The target was the molybdopterin synthase sulfur carrier subunit from an Acidobacteriota bacterium.

Target sequence: MSIKVLFFASLADLTGMRETEVDSRAHTSVASIYTKFARDFPRLEEHRASLLYAVNSEFVQPDSPVHDGDEVAFFPPVSGG

Starting nanobody, numbered sequentially along the chain: QVQLQESGGGLVQPGGSLRLSCAASGFTGIVLAMYWVRQAPGEGREWVSVIMAETGATYYADSVKGRFTIARDNVKNTLYLLMDSLKSDDTAVYYCAAYLQSYVTGPRTNHWGQGTQVTVSS

Folding the sequences together gives this model.
């Protein structure tokens, strides 16, 4: 019972991973997943207001639901600056 | 309304190249990102590449990095995917997509093309 989690660009650098999994029973939304990782990697909070969130290869809003077997991805909207 | 139309797919041998095009019209509000997704038979959709509209920053799936290039022509309102060194694993229907926002605090919407088939076969 898992959700695949992808971190793109600088988010992969901050977390030290490009791909991981979380327990699907522990999360109801895309934002819940980001918050879990921000507890371990506090610098993720610096990006929260500007992130793009995706579920199953489609961009979504942060309150969008997640389900078992989903793929969630996080993209920083600005890469230079 | 917003319309996206892909073209440029086809049959190509391994090691070959293709350029996909996505003609866009009817965009309203703010373009946040445009992107390519692919789906092989019997599989889920897979990210291919993303371009962020404001900065032009690009992102690629590991499976295509170094072989594919995403580009956007804002004058022609067209998104491109240049595919080099094609492999059989690249066989899929490729979809163009755009993620728009009505206004700074407005709702965000995705818009999808109908897809173009790429077949890499020896």
């Amino acid at each position: 019972m898992s959700i695949k989690v992808l971190f793109f660009a600088s988010l992969a650098d901050l977390t030290g991973m490009r791909e991981t999994e979380v327990d699907s029973r522990a999360h109801t939304s895309v934002a819940s997943i980001y918050t879990k990782f921000a507890r371990d990697f506090p610098r993720l909070e610096e990006h929260r207001a500007s992130l793009l969130y995706a579920v199953n290869s489609e961009f979504v809003q942060p309150d969008s639901p997640v389900h078992d077997g989903d793929e969630v991805a996080f993209f920083p909207p600005v890469s230079g600056g | 309304q917003v319309q996206l139309q892909e073209s440029g797919g086809g049959l190509v041998q391994p090691g070959g190249s293709l350029r996909l095009s996505c003609a866009a019209s009817g965009f309203t509000g703010i373009v946040l990102a445009m992107y390519w997704v692919r789906q092989a038979p019997g599989e889920g959709r897979e990210w291919v590449s993303v371009i962020m509209a404001e900065t032009g920053a690009t992102y690629y799936a590991d499976s295509v990095k170094g072989r594919f290039t995403i580009a956007r022509d804002n004058v022609k309102n067209t998104l491109y995917l240049l595919m080099d060194s094609l492999k059989s694993d690249d066989t899929a229907v490729y979809y163009c997509a755009a993620y728009l926002q009505s206004y700074v605090t407005g709702p965000r919407t995705n818009h999808w093309g109908q897809g173009t088939q790429v077949t890499v076969s020896s």

All structures were computer models, and every effect on binding was predicted from them rather than measured.

The Y35F/T55G/V104E variant had a higher predicted affinity than the starting nanobody and became the reference. In CDR1, Phe35 lay against the target's Phe59 as tyrosine had, so this contact did not need the hydroxyl. Gly55 in CDR2 gave up threonine's contact with target Val78, and binder Tyr99 lost its hydrogen bond to the backbone of target Val60. Position 104 in CDR3 made no lasting contact before or after. These losses did not explain the gain.

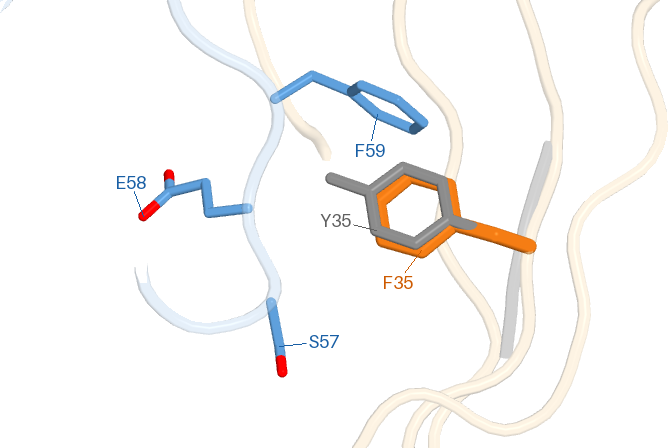
Y35F beside target Ser57, Glu58 and Phe59, with the old side chain gray, the new one orange and target residues blue. These views use one predicted model apiece and draw its polar contacts as dashes; some don't hold up in repeat predictions, and the text doesn't count them.

In models of the complex, A33S/E54L/G55W bound less favorably than the reference. Ala33 in CDR1 had rested on target Phe59, whereas the more polar serine only grazed that ring and target Leu52. In CDR2, Leu54 brushed target Val78 and Trp55 settled against it. The added hydrophobic contact may not have repaid the looser fit at position 33, though the effects were not separated.

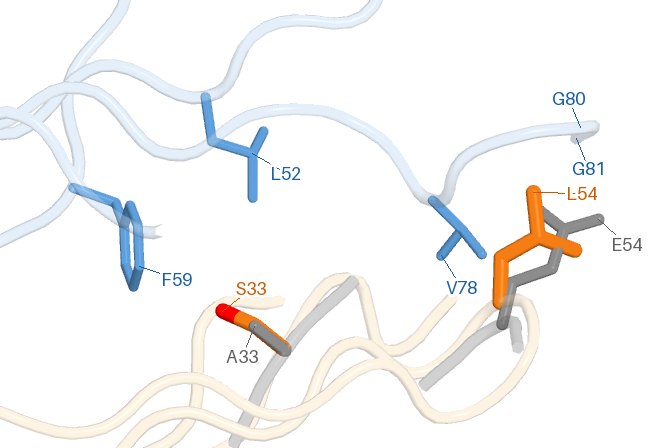
A33S and E54L with target Leu52, Phe59, Val78, Gly80 and Gly81.

For V50A/M52Y/E54S, the prediction was much worse binding. Val50 in CDR2 had touched both Phe59 and Phe75 of the target, and the shorter alanine reached neither. Binder Tyr52 lost methionine's contact with target Phe75, although it added target Pro77 and Val78 and a hydrogen bond to the Pro76 backbone. Binder Ser54 only skimmed target Val78, and framework Arg45 lost a salt bridge to target Glu58. Poorer coverage of the two aromatic rings was a plausible cause.

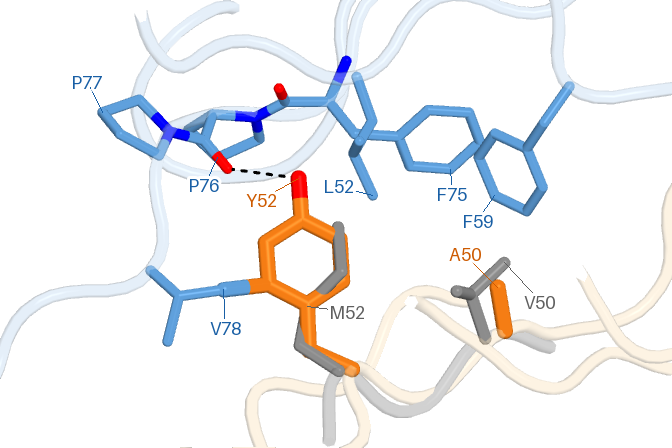
M52Y and V50A with target Leu52, Phe59 and Phe75 through Val78.

Introducing F35Y/G55T/Q101A/E104V lowered predicted binding. This variant undid the three retained substitutions and shortened Gln101, a CDR3 residue with no stable contact. Binder Thr55 again met target Val78 and hydrogen-bonded to the Pro77 backbone. Binder Tyr99 recovered its bond to target Val60, and Arg108 leaned on target Gln61, while framework Val37 left target Ser57. More hydrogen bonds thus did not guarantee a better design.

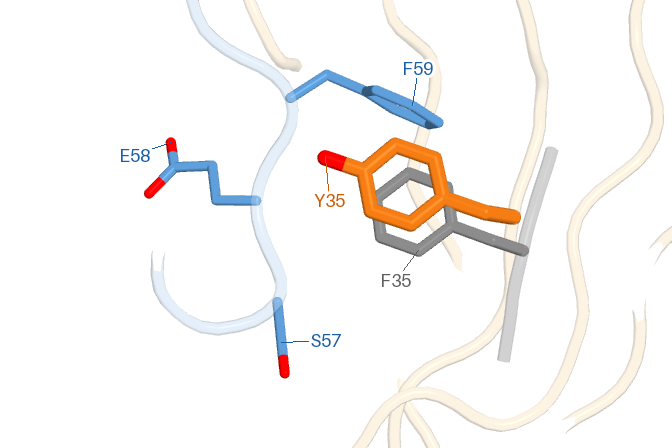
F35Y with target Ser57, Glu58 and Phe59.

The M52I/Y99M/N110K variant was predicted to associate with the target far less readily than the reference, and no reliable binding arrangement emerged. In the reference, Met52 had contacted target Leu52 and Phe75, and Tyr99 had covered target Leu52 and Phe59. Asn110 in CDR3 had hydrogen-bonded to target Glu58 and the Phe59 backbone. Lysine could in principle pair with glutamate, but probably could not reproduce the short amide's geometry. Any of the three changes could have contributed.

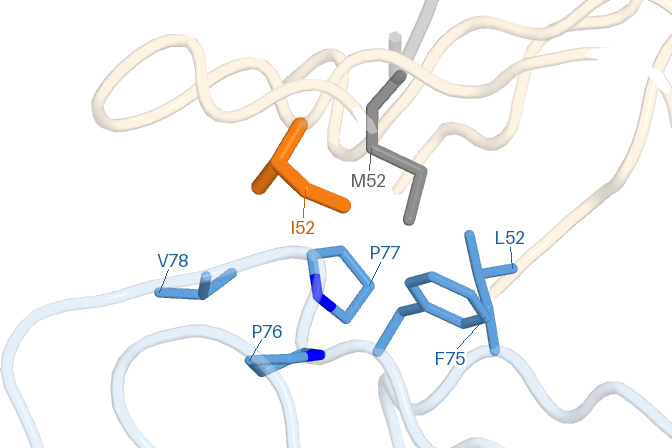
M52I with target Leu52 and Phe75 through Val78.

When the binder carried F35Y/E104V/R108P, its computed affinity fell. Tyr35 still met target Phe59, and Val104 stayed off the interface. In CDR3, Pro108 sat against target Gln61, which arginine had only brushed, and Pro107 joined it. Framework Trp47 also reached target Phe8. The contacts did not account for the decline, but reverting positions 35 and 104 together had now twice accompanied a setback.

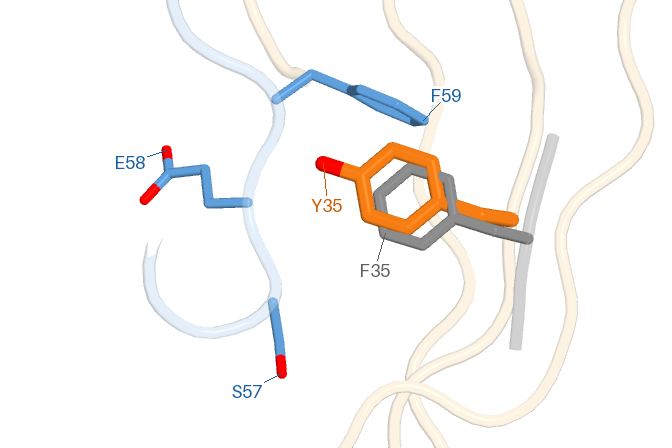
F35Y next to the target segment from Ser57 to Phe59.

The modelled affinity of M52G/E54D/T109S was higher than that of the reference, and these substitutions were carried forward. Gly52 surrendered methionine's contacts with target Leu52 and Phe75 and only grazed Val78. Binder Asp54 lightly touched target Val78 through Gly80, while position 109 in CDR3 remained out of contact. Elsewhere, binder Trp47 gained target Phe8 and Ala73, and binder Tyr59 traded its contact with target Phe8 for a hydrogen bond to the Pro77 backbone. Removing the methionine may have let these aromatic residues seat better, although no variant isolated it.

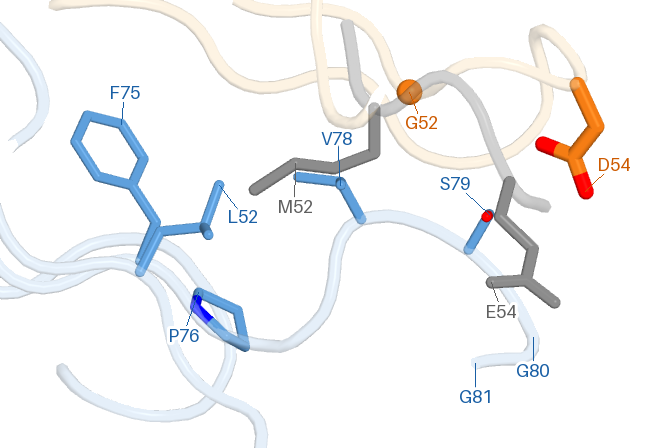
M52G and E54D with target Leu52, Phe75, Pro76 and Val78 through Gly81.

In the modelled complex, F35Y/G52L/D54E/Y103P bound far less favorably than the new reference. Tyr35 kept target Phe59, Glu54 lay against target Val78, and Pro103 in CDR3 made no lasting contact. The binder's Leu52 added bulk but only glancing contacts. Although binder Ala33 gained target Phe59 and Tyr99 bonded to target Val60, Trp47 lost target Ala73, Ala57 lost target Val78, and Tyr59 lost its bond to target Pro77. Refilling position 52 may have disturbed the seating of CDR2.

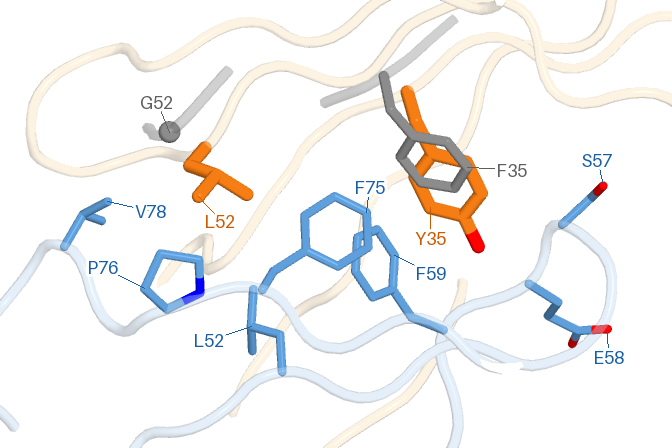
F35Y and G52L with target Leu52, Ser57 through Phe59, Phe75, Pro76 and Val78.

With F35D/Y99W/R108D/N110P, the computed result was much weaker binding, and the binder could not be placed with confidence. Asp35 put a charge where a ring had met target Phe59, and Pro110 removed the amide suited to hydrogen bonding around target Glu58. Either seemed likely to be costly. Their effects could not be separated from enlarging binder Tyr99 or reversing the charge of the peripheral Arg108.

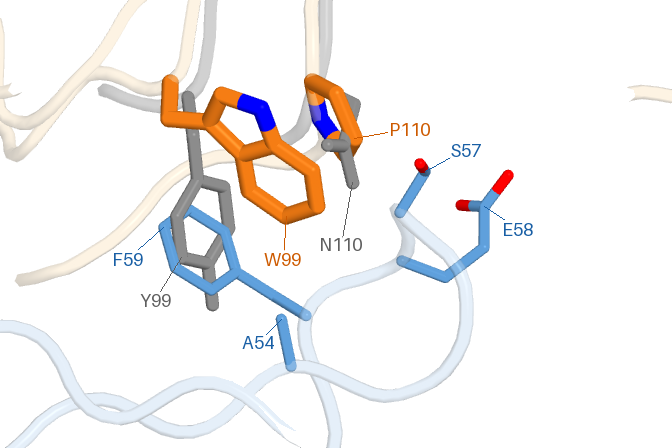
Y99W and N110P with target Ala54 and Ser57 through Phe59, the old binder laid onto the new pose.

Introducing L32V/Y59W/R108Y reduced the expected binding. Trp59 in CDR2 kept tyrosine's contacts with target Ala9, Phe75, Pro76 and Val78 and added Phe8 and Pro77, but lacked the hydrogen bond to the Pro77 backbone. Val32 in CDR1 remained marginal, and binder Tyr108 rested on target Gln61. The broader contact may have been worth less than a well-placed tyrosine hydroxyl.

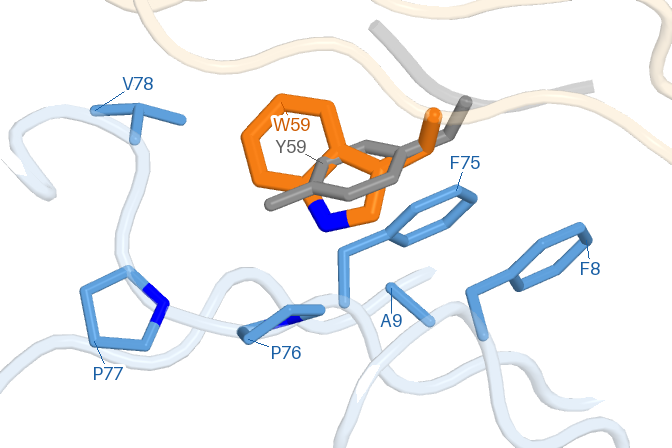
Y59W with target Phe8, Ala9 and Phe75 through Val78.

The A33F/G52S/Y59G/N110E variant associated far less readily in the prediction, which gave no trustworthy pose. Gly59 removed the ring that had spanned target Ala9, Phe75, Pro76 and Val78. Binder Glu110 would have brought a negative charge beside target Glu58, while Phe33 and Ser52 enlarged residues that had scarcely touched the target. Lost packing, repulsion and crowding were all possible causes.

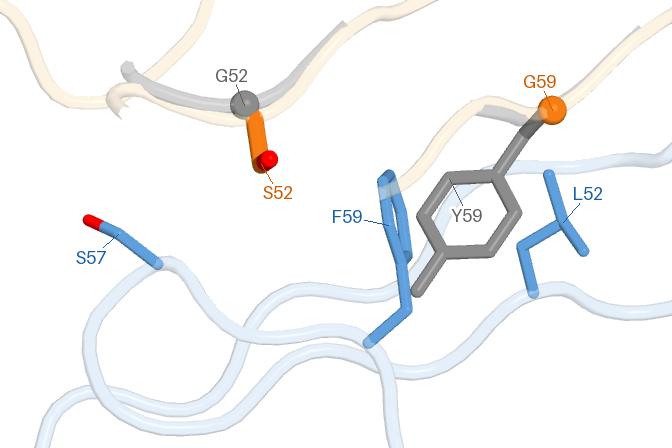
Y59G and G52S with target Leu52, Ser57 and Phe59, the old binder superimposed on the new pose.

Once the binder carried D54Y/Y99D/N110D, its predicted affinity dropped, and it adopted a different pose. Tyr99 had covered target Leu52 and Phe59, whereas Asp99 lay by target Ala9 and Pro76 and hydrogen-bonded to Ser10. Neither Tyr54 nor Asp110 of the binder held a contact. Two new carboxylates in CDR3 probably suited the original hydrophobic patch, bordered by the target's acidic Glu58, poorly.

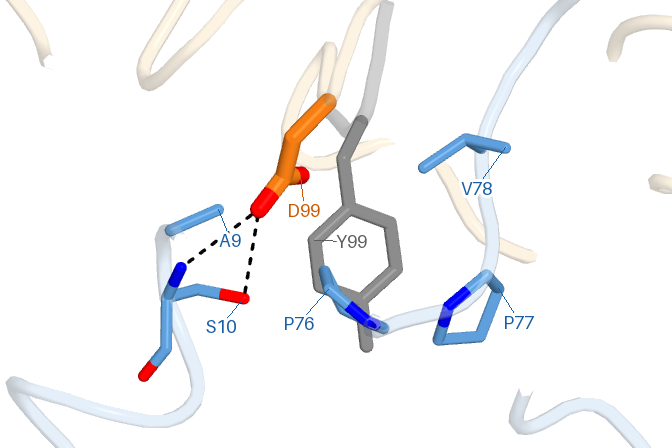
Y99D with target Ala9, Ser10 and Pro76 through Val78, the old binder overlaid on the new pose.

The computed affinity of G52F/Y99F/R108T was far below that of the reference. Binder Phe52 reached target Leu52, Phe59, Phe75 and Val78, but binder Tyr59 lost both target Val78 and its bond to the Pro77 backbone. In CDR3, Phe99 kept target Phe59 but lost Leu52, and Thr108 only brushed target Gln61. As with leucine, a large residue at position 52 appeared to compete with the binder's Tyr59.

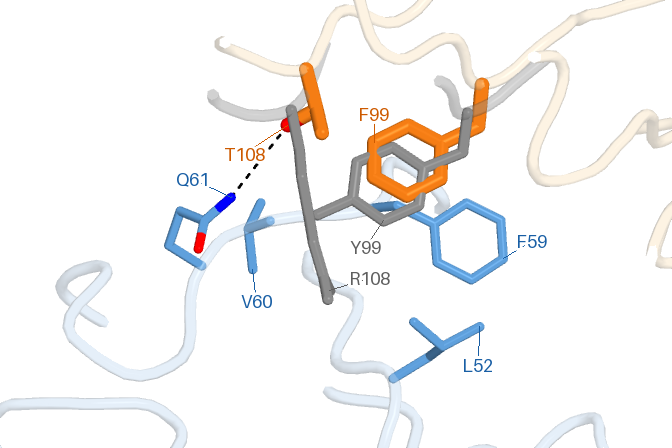
Y99F and R108T with target Leu52, Phe59, Val60 and Gln61.

In the models, A53G/Y99W/Q101S/P107R bound more favorably and became the reference. Trp99 stayed on target Phe59 and exchanged target Leu52 for Val60, while framework Trp47 gained target Glu58. Binder positions 53, 101 and 107 made no persistent contact before or after. The broad indole on a hydrophobic surface offered the most direct explanation, though the other substitutions could have altered loop shape. The earlier setback involving Y99W therefore probably arose from the substitutions that accompanied it.

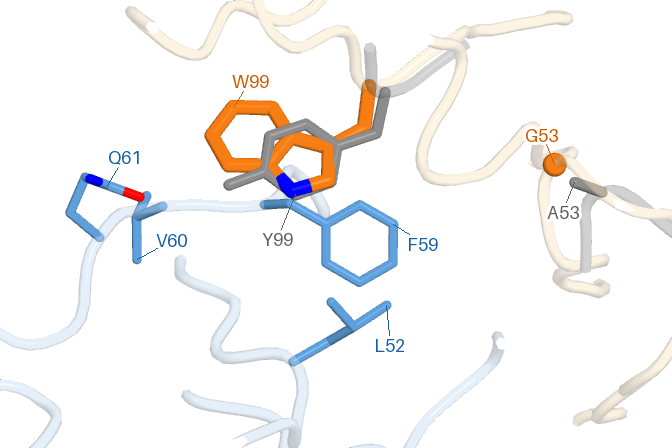
Y99W and A53G with target Leu52, Phe59, Val60 and Gln61.

For F35W/V50I/Y59N/N110Q, predicted binding was far worse, with no dependable placement of the binder. All four positions had been in contact. Trp35 and Ile50 added bulk around target Phe59, Asn59 removed the ring beside target Phe75 and Pro76, and Gln110 lengthened a residue that had bonded to the target backbone. Even the conservative changes may have been too large for this fit, but none was tested alone.

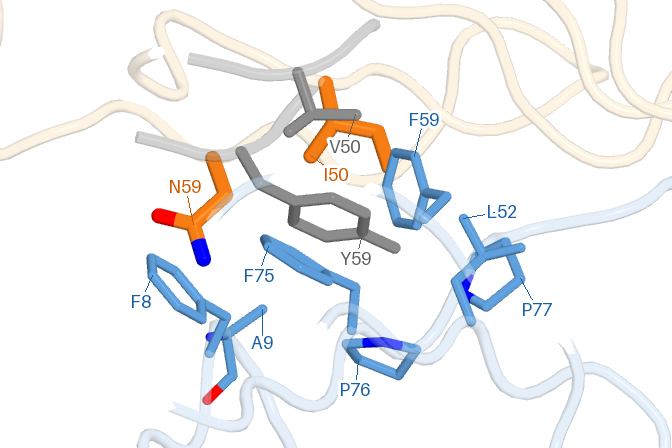
Y59N and V50I with target Phe8, Ala9, Leu52, Phe59 and Phe75 through Pro77.

Introducing L32I/D54I/Y59R/W99P sharply lowered predicted binding and changed the pose. Binder Arg59 lay on target Leu52, away from tyrosine's former partners, and Pro99 kept neither of tryptophan's contacts with target Phe59 and Val60. Binder Ile54 lost aspartate's light touch on the target's tail, and Ile32 merely grazed target Ser57. Removing two aromatic anchors at once probably destabilized the original arrangement.

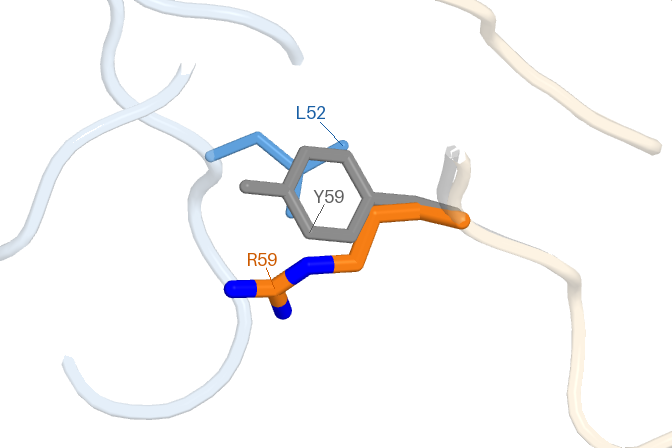
Y59R with target Leu52, the old binder laid onto the new pose.

The best design overall carried Y35F/M52G/A53G/E54D/T55G/Y99W/Q101S/V104E/P107R/T109S. It was predicted to bind far better than the starting nanobody, and its interface was modelled with confidence.

Final sequence: QVQLQESGGGLVQPGGSLRLSCAASGFTGIVLAMFWVRQAPGEGREWVSVIGGDGGATYYADSVKGRFTIARDNVKNTLYLLMDSLKSDDTAVYYCAAWLSSYETGRRSNHWGQGTQVTVSS

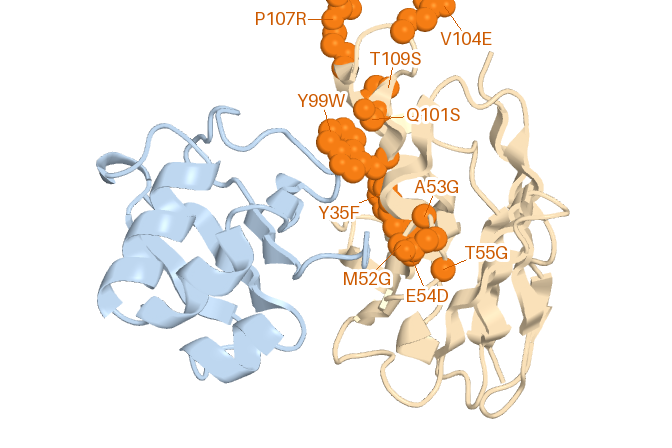
The whole final complex, with the target pale blue, the binder pale orange and side chains that differ from the start as orange spheres.

The predictions favored a hydrophobic, largely aromatic cover over target Phe59 and Phe75, supplied by binder Phe35, Trp47, Val50, Tyr59 and Trp99. Tyrosine suited binder position 59, where it both packed and bonded to the target's Pro77 backbone, apparently helped by glycine at binder position 52. Polar contacts completed the site: binder Asn110 bonded to the target's Phe59 backbone, and framework Arg45, Trp112 and Asp62 engaged target Ser57, Glu58 and Arg18, respectively.

The predictions disfavored variants that refilled binder position 52, replaced Phe35, Val50 or Tyr59, removed the aromatic ring at 99, or exchanged Asn110, including for acids that would face target Glu58. Because substitutions always came in groups, these preferences remained inferences. Extra contacts with target Val78 or Gln61 were not enough by themselves, and the favored designs kept the aromatic core in place.